The target is the omega subunit of DNA-directed RNA polymerase from Pseudomonadota.

Target sequence: MARVTVEDCLDNLENRFELVMVASKRARQLAVGGKDAKVEWENDKPTVVALREISAGLIDRSVLEDAEEF

Starting nanobody, numbered sequentially along the chain: QVQLVESGGGLVQAGGSLRLSCTASGYSLSIFNMAWYRQAPGKERELVAAIGRTGVAVYADSVKGRFTISRDNTKNTVSLQMDSLKPEDTAVYYCNARLFIRGYWRPEEFWGQGTQVTVSS

Backbone model:
Amino acid sequence: MARVTVEDCLDNLENRFELVMVASKRARQLAVGGKDAKVEWENDKPTVVALREISAGLIDRSVLEDAEEF
Amino acid sequence: QVQLVESGGGLVQAGGSLRLSCTASGYSLSIFNMAWYRQAPGKERELVAAIGRTGVAVYADSVKGRFTISRDNTKNTVSLQMDSLKPEDTAVYYCNARLFIRGYWRPEEFWGQGTQVTVSS
């Protein structure tokens, strides 16, 4: 992930544990949950797209409240 | 209360350029994740570009390569440079700020009143 760092993401979340939870949930939403990405895909995997969304402040811990994905 | 003020909108011919600016009264913009959204008549508001506190910028596909979001913390501004404008870019453009606060479940979110951009053919 050369274009976004863990530190970029942690600026918008409480800690590394939360980052794993939020990024994982968001990546599933993108991959199989039928949610549209808020950013261009740029041939990135869902986890990288999720990290870019988090680092830009578009996705936060509240994603954990979303209904279960398929 | 954070009040966001947009400027730089107006009428321009297709192929032209505009530069939108956003600032906040009484607050440093460096504490916010910033974004520009737009809403055309009869359409839903959509993300145009966003820039995180550390400078990571992202763009909607429809504006990729034509628009550039930037922040200047010394001037306390976030800007959207819009080049190669098309009639379909006509919309009200809104500045958006999101404040992450540790211990809060959701960030606080603030919106400007919007500035009209009209691109004539």
């Amino acid at each position: 992930m050369a274009r976004v760092t863990v530190e970029d993401c942690l600026d918008n979340l409480e800690n590394r544990f939360e980052l794993v939870m939020v990024a994982s949930k968001r990546a599933r939403q993108l991959a199989v949950g039928g949610k549209d990405a808020k950013v261009e895909w740029e041939n990135d995997k869902p986890t990288v797209v999720a990290l870019r969304e988090i680092s830009a402040g578009l996705i936060d811990r509240s994603v954990l409240e979303d209904a279960e994905e398929f | 209360q954070v009040q966001l003020v947009e400027s730089g909108g107006g009428l321009v011919q297709a192929g032209g350029s505009l530069r939108l600016s956003c600032t906040a009264s009484g607050y440093s913009l460096s504490i916010f994740n910033m974004a520009w959204y737009r809403q055309a008549p009869g359409k839903e508001r959509e993300l145009v570009a966003a820039i995180g506190r550390t400078g990571v910028a992202v763009y909607a596909d429809s504006v990729k390569g034509r628009f550039t979001i930037s922040r200047d913390n010394t001037k306390n501004t976030v800007s959207l440079q819009m080049d190669s404008l098309k009639p379909e870019d006509t919309a009200v453009y809104y500045c958006n700020a999101r404040l992450f606060i540790r211990g809060y479940w959701r960030p606080e979110e603030f919106w400007g009143q919007g500035t009209q951009v009209t691109v004539s053919s």

All structures here are predicted, and every binding outcome is computed from them rather than measured.

## Variant 1: W105I and R106S

Predicted affinity after W105I and R106S is about unchanged. These mutations remove an aromatic ring and a positive charge from CDR3. Neither the starting nanobody nor the variant docks convincingly, so there are no contacts to compare, and the starting design remains the parent.

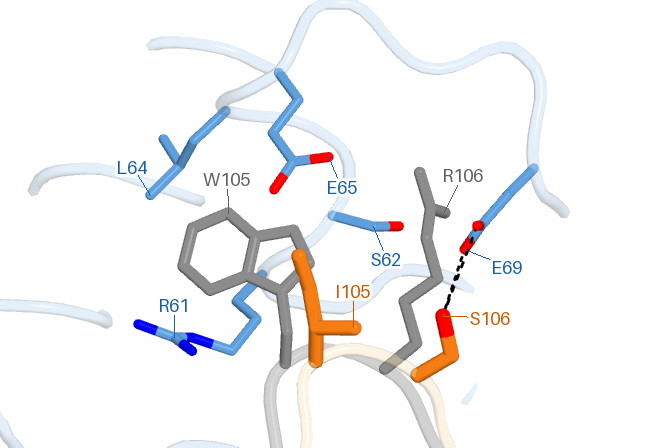
W105I and R106S near target Arg61, Ser62 and Glu65, with old side chains in gray, new ones in orange and target residues in blue. Each close-up shows one of several predicted models, with close polar atoms joined by dashes; the text goes by what most predictions agree on, which may be fewer bonds.

## Variant 2: I101W and Y104R

For the I101W and Y104R variant, predicted affinity declines. CDR3 gains a bulky indole and trades a tyrosine for arginine. With both placements uncertain, contacts cannot explain the drop, and neither mutation is kept.

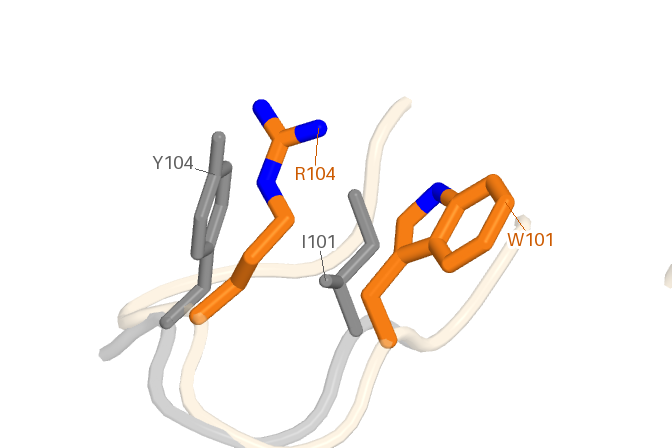
I101W and Y104R, with no target residue close enough to be drawn.

## Variant 3: T54R and V56I

The predicted effect of T54R and V56I on binding is strongly positive. With these CDR2 mutations, a well-defined complex appears. Arg54 lies along target Glu7, Asp8 and Asp11, making a salt bridge with Asp11 and a hydrogen bond to the Glu7 backbone. Ile56 rests against target Val4 and Asp8.

A long, positive side chain plausibly suits this acidic helix better than threonine, while isoleucine offers more nonpolar surface than valine. Their separate shares are unknown. This variant becomes the parent.

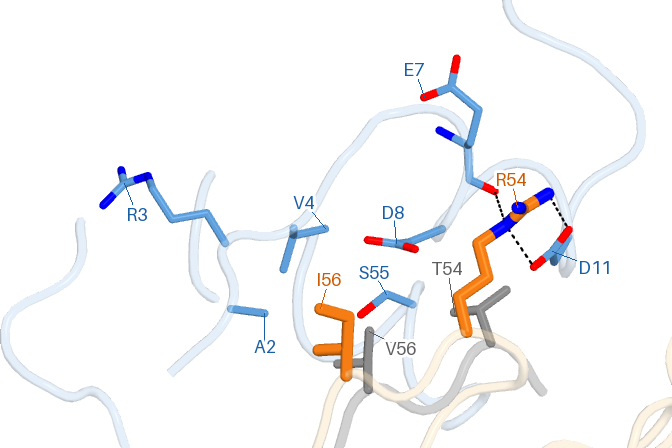
T54R and V56I with target Val4, Glu7, Asp8 and Asp11.

## Variant 4: N33Y and Y59L

The modeled complex suggests that N33Y and Y59L greatly loosen binding. In the parent, Asn33 of CDR1 hydrogen-bonds to target Asn12 and sits against Ala56 and Gly57, while Tyr59 of CDR2 pairs its backbone with that of target Glu40. The variant has no reliable placement and is dropped. Leucine could still supply the backbone bond, so replacing the small polar Asn33 with a ring is the likelier problem.

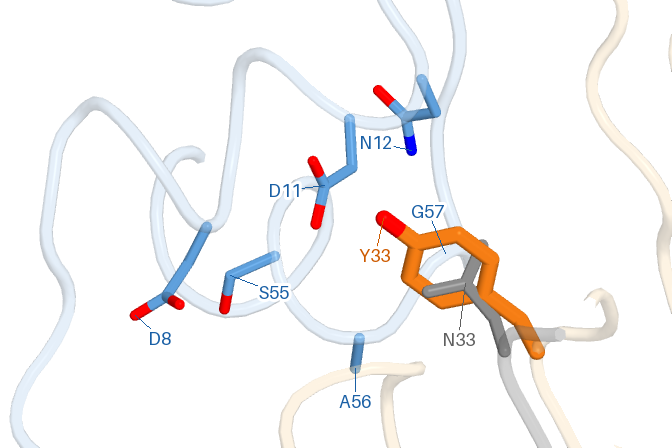
N33Y with target Asn12, Ala56 and Gly57.

## Variant 5: G52S and I101F

Predicted affinity after G52S and I101F is sharply reduced. Gly52 of CDR2 only grazes target Ser55 and Ala56, and Ile101 of CDR3 just brushes target Glu14. Enlarging both leaves the docking uncertain, so the parent stands. Such light contacts explain little, though position 52 may lack room for a side chain.

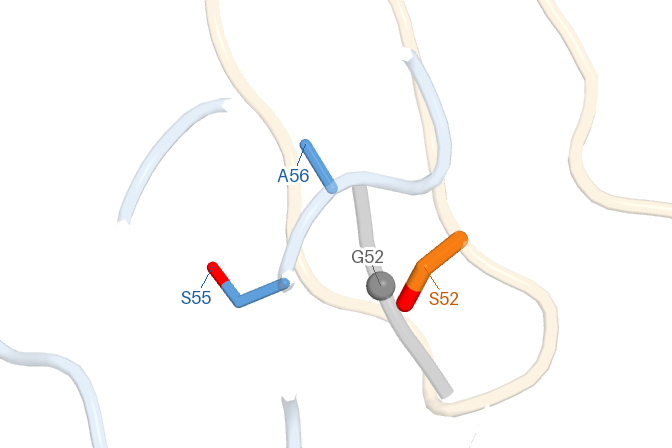
G52S with target Ser55 and Ala56.

## Variant 6: A50F and R54Y

For the A50F and R54Y variant, predicted affinity declines steeply. In the parent's CDR2, Ala50 touches target Leu58 and Arg54 engages the acidic helix. Phenylalanine may crowd Leu58, and tyrosine cannot make the salt bridge with target Asp11. Either could explain why the complex is no longer well defined, and both are discarded.

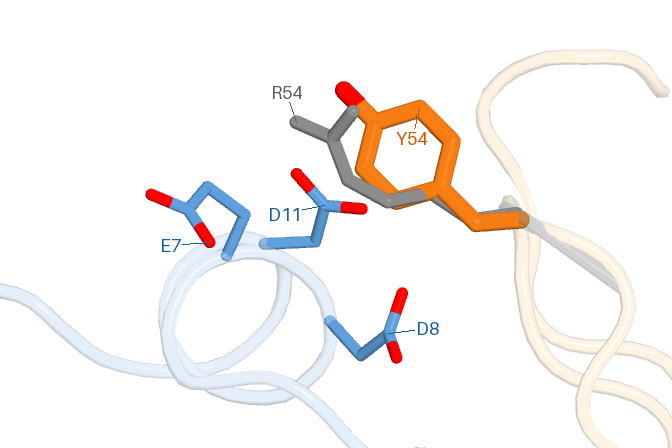
R54Y with target Glu7, Asp8 and Asp11, the variant laid onto the parent's pose.

## Variant 7: R53W and R106K

The predicted effect of R53W and R106K is strongly negative. Arg53 of CDR2 leans on target Asp11, while Arg106 of CDR3 hydrogen-bonds to target Ser62 and forms a salt bridge with Glu65. Tryptophan removes a positive charge beside the acidic helix. Lysine keeps its charge but has less reach and fewer hydrogen-bond donors. The variant finds no dependable binding mode and is set aside.

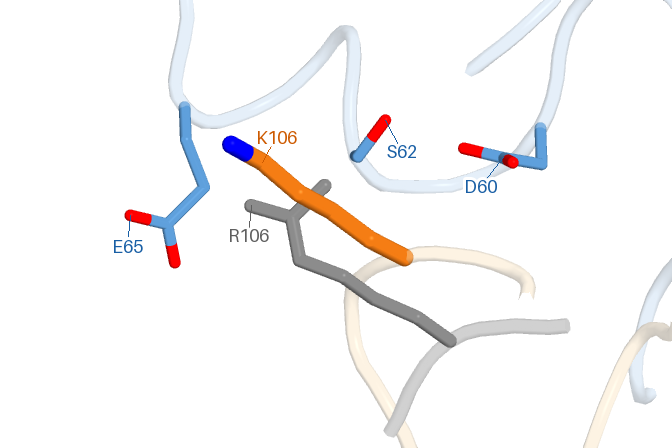
R106K with target Asp60, Ser62 and Glu65.

## Variant 8: R53S and R54Y

Modeling suggests that R53S and R54Y loosen binding considerably. Both CDR2 arginines that meet target Asp11 are gone, and so is any clear docking. Neutral hydroxyl groups probably cannot stand in for positive charge against this cluster of carboxylates. The parent keeps its arginines.

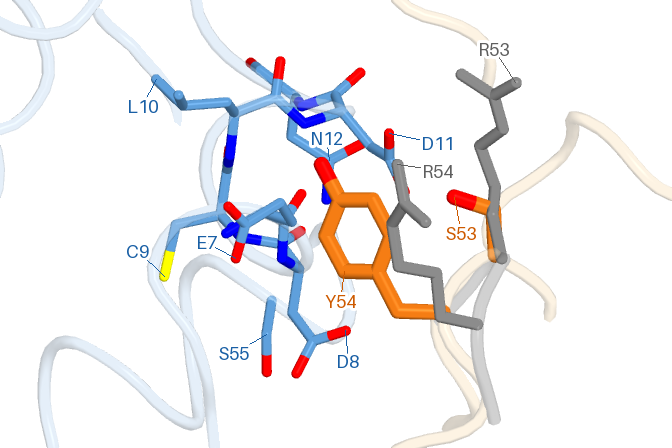
R53S and R54Y with target Glu7, Asp8 and Asp11, the variant laid onto the parent's pose.

## Variant 9: A57R and R98Q

Predicted affinity after A57R and R98Q is much reduced. Ala57 of CDR2 has no consistent contact, whereas Arg98 of CDR3 forms a salt bridge with target Asp60 and a hydrogen bond to the target Gly57 backbone. The variant's placement is unresolved, and it is not kept. Net charge is the same, which suggests that where an arginine sits matters.

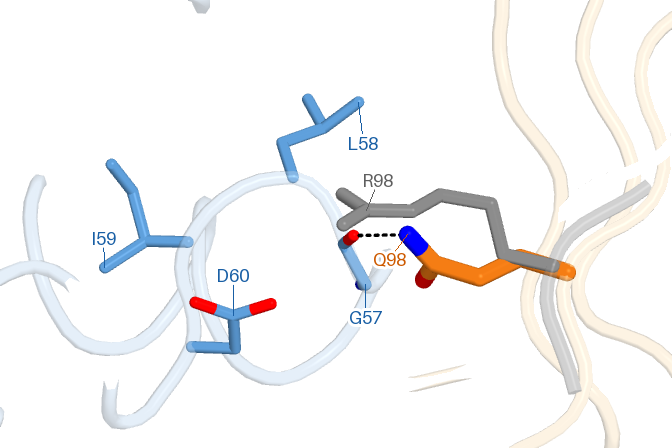
R98Q with target Gly57, Leu58 and Asp60.

## Variant 10: Y59Q and Y104R

For the Y59Q and Y104R variant, predicted affinity improves. Gln59 in CDR2 retains the backbone pairing with target Glu40, and Arg104 in CDR3 retains a backbone hydrogen bond to target Arg61. Elsewhere, the nanobody's framework Asp61 stops pressing against target Glu40.

Easing that like-charge contact, or adding positive charge near an acidic target, may help, but the contacts do not clearly explain the gain. Y104R also appears in the unfavorable variant 2, with a different partner and parent. Both mutations enter the new parent.

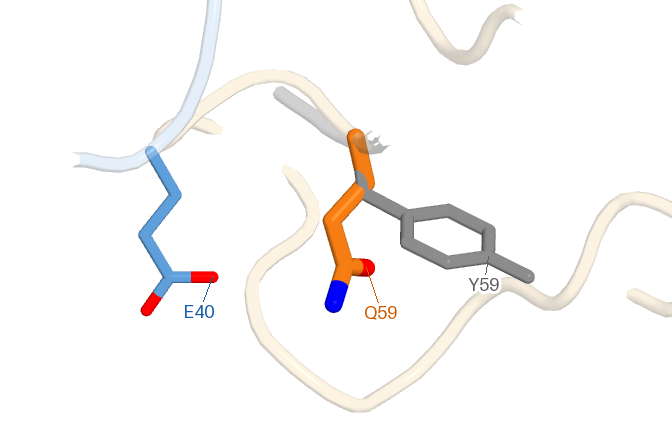
Y59Q with target Glu40.

## Variant 11: R54F and V58L

The predicted effect of R54F and V58L is heavily negative. Phenylalanine can supply neither Arg54's salt bridge with target Asp11 nor its hydrogen bond to Glu7. Val58, also in CDR2, nestles against target Val39 and Ala56, where leucine may fit poorly. No trustworthy complex emerges, and the parent is unchanged.

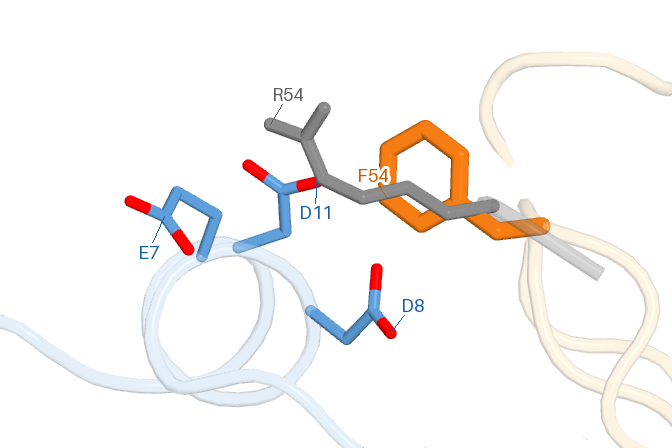
R54F with target Glu7, Asp8 and Asp11.

## Variant 12: N33L and R54Y

Modeling suggests that N33L and R54Y substantially loosen binding. Leucine is close to Asn33 in size but cannot make its hydrogen bond to target Asn12, and tyrosine again removes the charge facing target Asp11. The docking becomes uncertain, perhaps through both losses, and the variant is dropped.

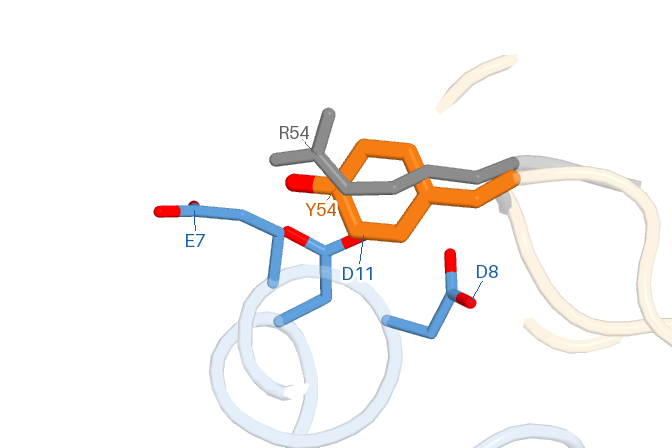
R54Y with target Glu7, Asp8 and Asp11, the variant laid onto the parent's pose.

## Variant 13: V58M and F100R

Predicted affinity after V58M and F100R is greatly reduced. Phe100 of CDR3 lies across target Asn12, Leu13 and Glu14, a stretch that may prefer a flat ring to a flexible, charged chain. Methionine lengthens the side chain facing target Val39 and Ala56. The variant cannot be placed reliably, so the parent stays.

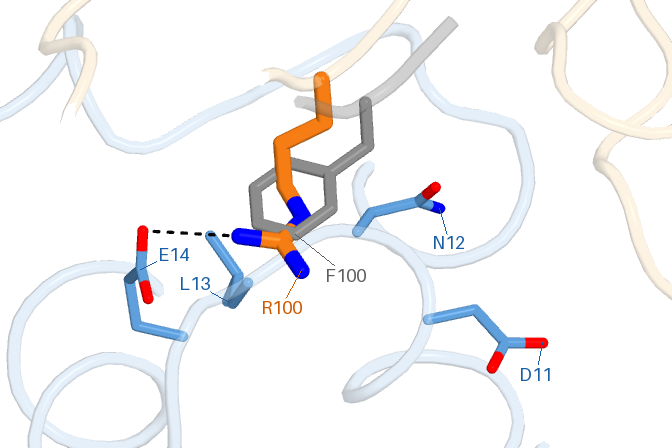
F100R with target Asn12, Leu13 and Glu14.

## Variant 14: N33L and V58W

For the N33L and V58W variant, predicted affinity falls steeply. Position 33 loses the amide that bonds to target Asn12, and tryptophan is probably too large for Val58's place against target Val39 and Ala56. The binding mode is left undefined, and neither mutation is carried forward.

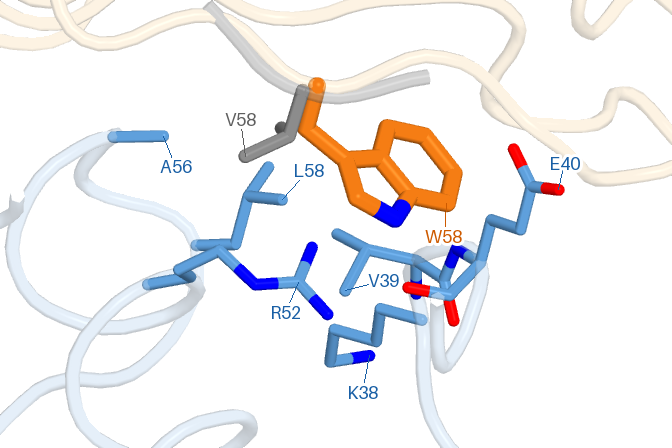
V58W with target Val39, Arg52 and Ala56, the variant laid onto the parent's pose.

## Variant 15: W105L and P107L

The predicted effect of W105L and P107L, both in CDR3, is positive. Leu105 stays against target Ser62 and Glu65 but gives up tryptophan's contact with Arg61 and its hydrogen bond to Glu65. Leu107 keeps proline's contact with target Asp60, reaches Gly57 and adds a backbone hydrogen bond to Asp60. Elsewhere, the nanobody's Arg53 gains a salt bridge with target Asp11, which Phe100 now also touches.

Replacing proline frees a backbone NH, which may let the loop seat better, although neither mutation is tested alone. This variant becomes the parent.

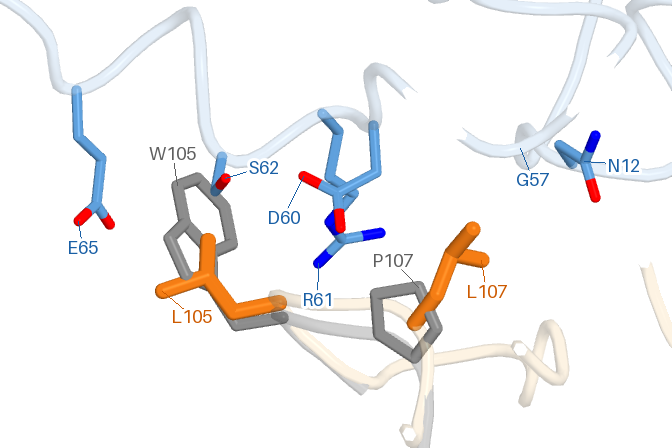
W105L and P107L with target Gly57, Asp60, Ser62 and Glu65.

## Variant 16: V58I and F100T

Modeling suggests that V58I and F100T loosen binding markedly. In the parent, Val58 fits against target Val39, Arg52 and Ala56, and Phe100 covers target Asp11 through Glu14. Threonine is likely too small to replace the ring, and even isoleucine's extra carbon may crowd its site. The docking is no longer dependable, and both mutations are discarded.

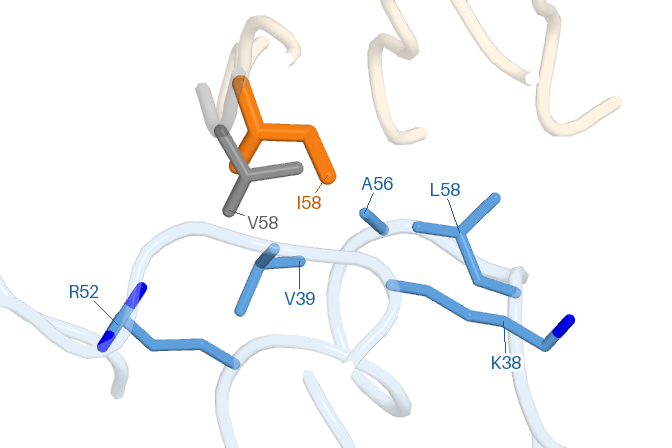
V58I with target Val39, Arg52 and Ala56.

## Variant 17: G52S and L105Y

Predicted affinity after G52S and L105Y is much reduced. The complex stays well defined, but its contacts shift. Ser52 presses on target Ala56, which glycine only grazed, and Tyr105 lies against target Glu14 and Arg61 instead of Ser62 and Glu65.

The nanobody's Arg54 gains a salt bridge with target Asp8, and Arg102 bonds to the backbone of target Leu10 and Leu13. However, Asn33 leaves target Ala56, Arg53 loses its Asp11 salt bridge, and Arg54 loses its bond to Glu7. Serine may be nudging CDR2 out of place, which would also fit variant 5, but tyrosine could contribute. The parent is retained.

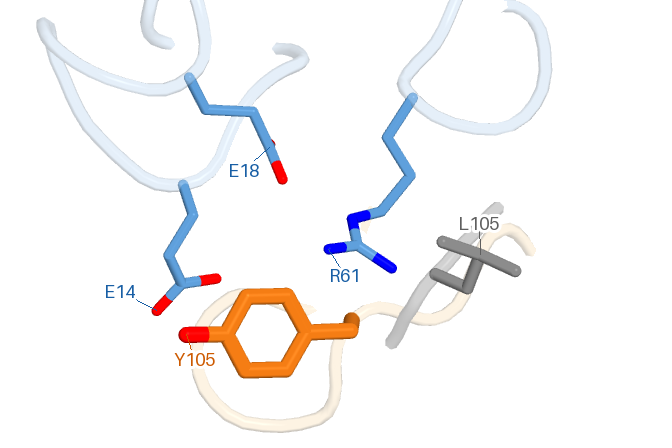
L105Y with target Glu14, Glu18 and Arg61, the parent laid onto the variant's pose.

## What the target favors

The best design is variant 15, which carries T54R, V56I, Y59Q, Y104R, W105L and P107L. It has a confidently modeled interface and is predicted to bind far better than the start.

Final sequence: QVQLVESGGGLVQAGGSLRLSCTASGYSLSIFNMAWYRQAPGKERELVAAIGRRGIAVQADSVKGRFTISRDNTKNTVSLQMDSLKPEDTAVYYCNARLFIRGRLRLEEFWGQGTQVTVSS

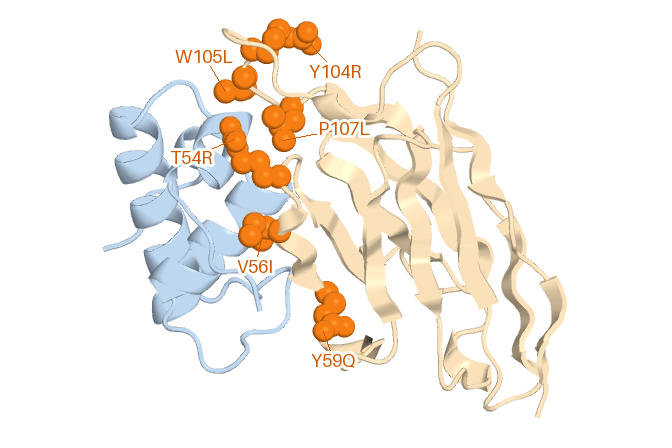
The final complex, with the target in pale blue, the nanobody in pale orange and side chains that differ from the start as orange spheres.

The predictions favor positive charge against the target's Glu7, Asp8 and Asp11, supplied by Arg53 and Arg54, with a nonpolar Ile56 beside target Val4. They favor compact residues around target Ala56 and Leu58: a polar Asn33 that bonds to target Asn12, along with Ala50, Gly52 and Val58.

In CDR3, the preferred arrangement has an aromatic Phe100 over target Asp11 to Glu14, Arg102 paired with Glu14, and leucines at 105 and 107 along the target's Gly57 to Glu65 stretch. Positions 59, 104 and 107 make backbone hydrogen bonds to target Glu40, Arg61 and Asp60, respectively, which argues against proline at 107.

The predictions disfavor aromatic replacements for Arg54, larger residues at 50, 52 or 58, and loss of Asn33, Phe100 or the arginines at 53, 98 and 106. Every mutation is tested in a pair, so these single-position preferences are inferences, best supported at 33, 54 and 58, where several substitutions point the same way.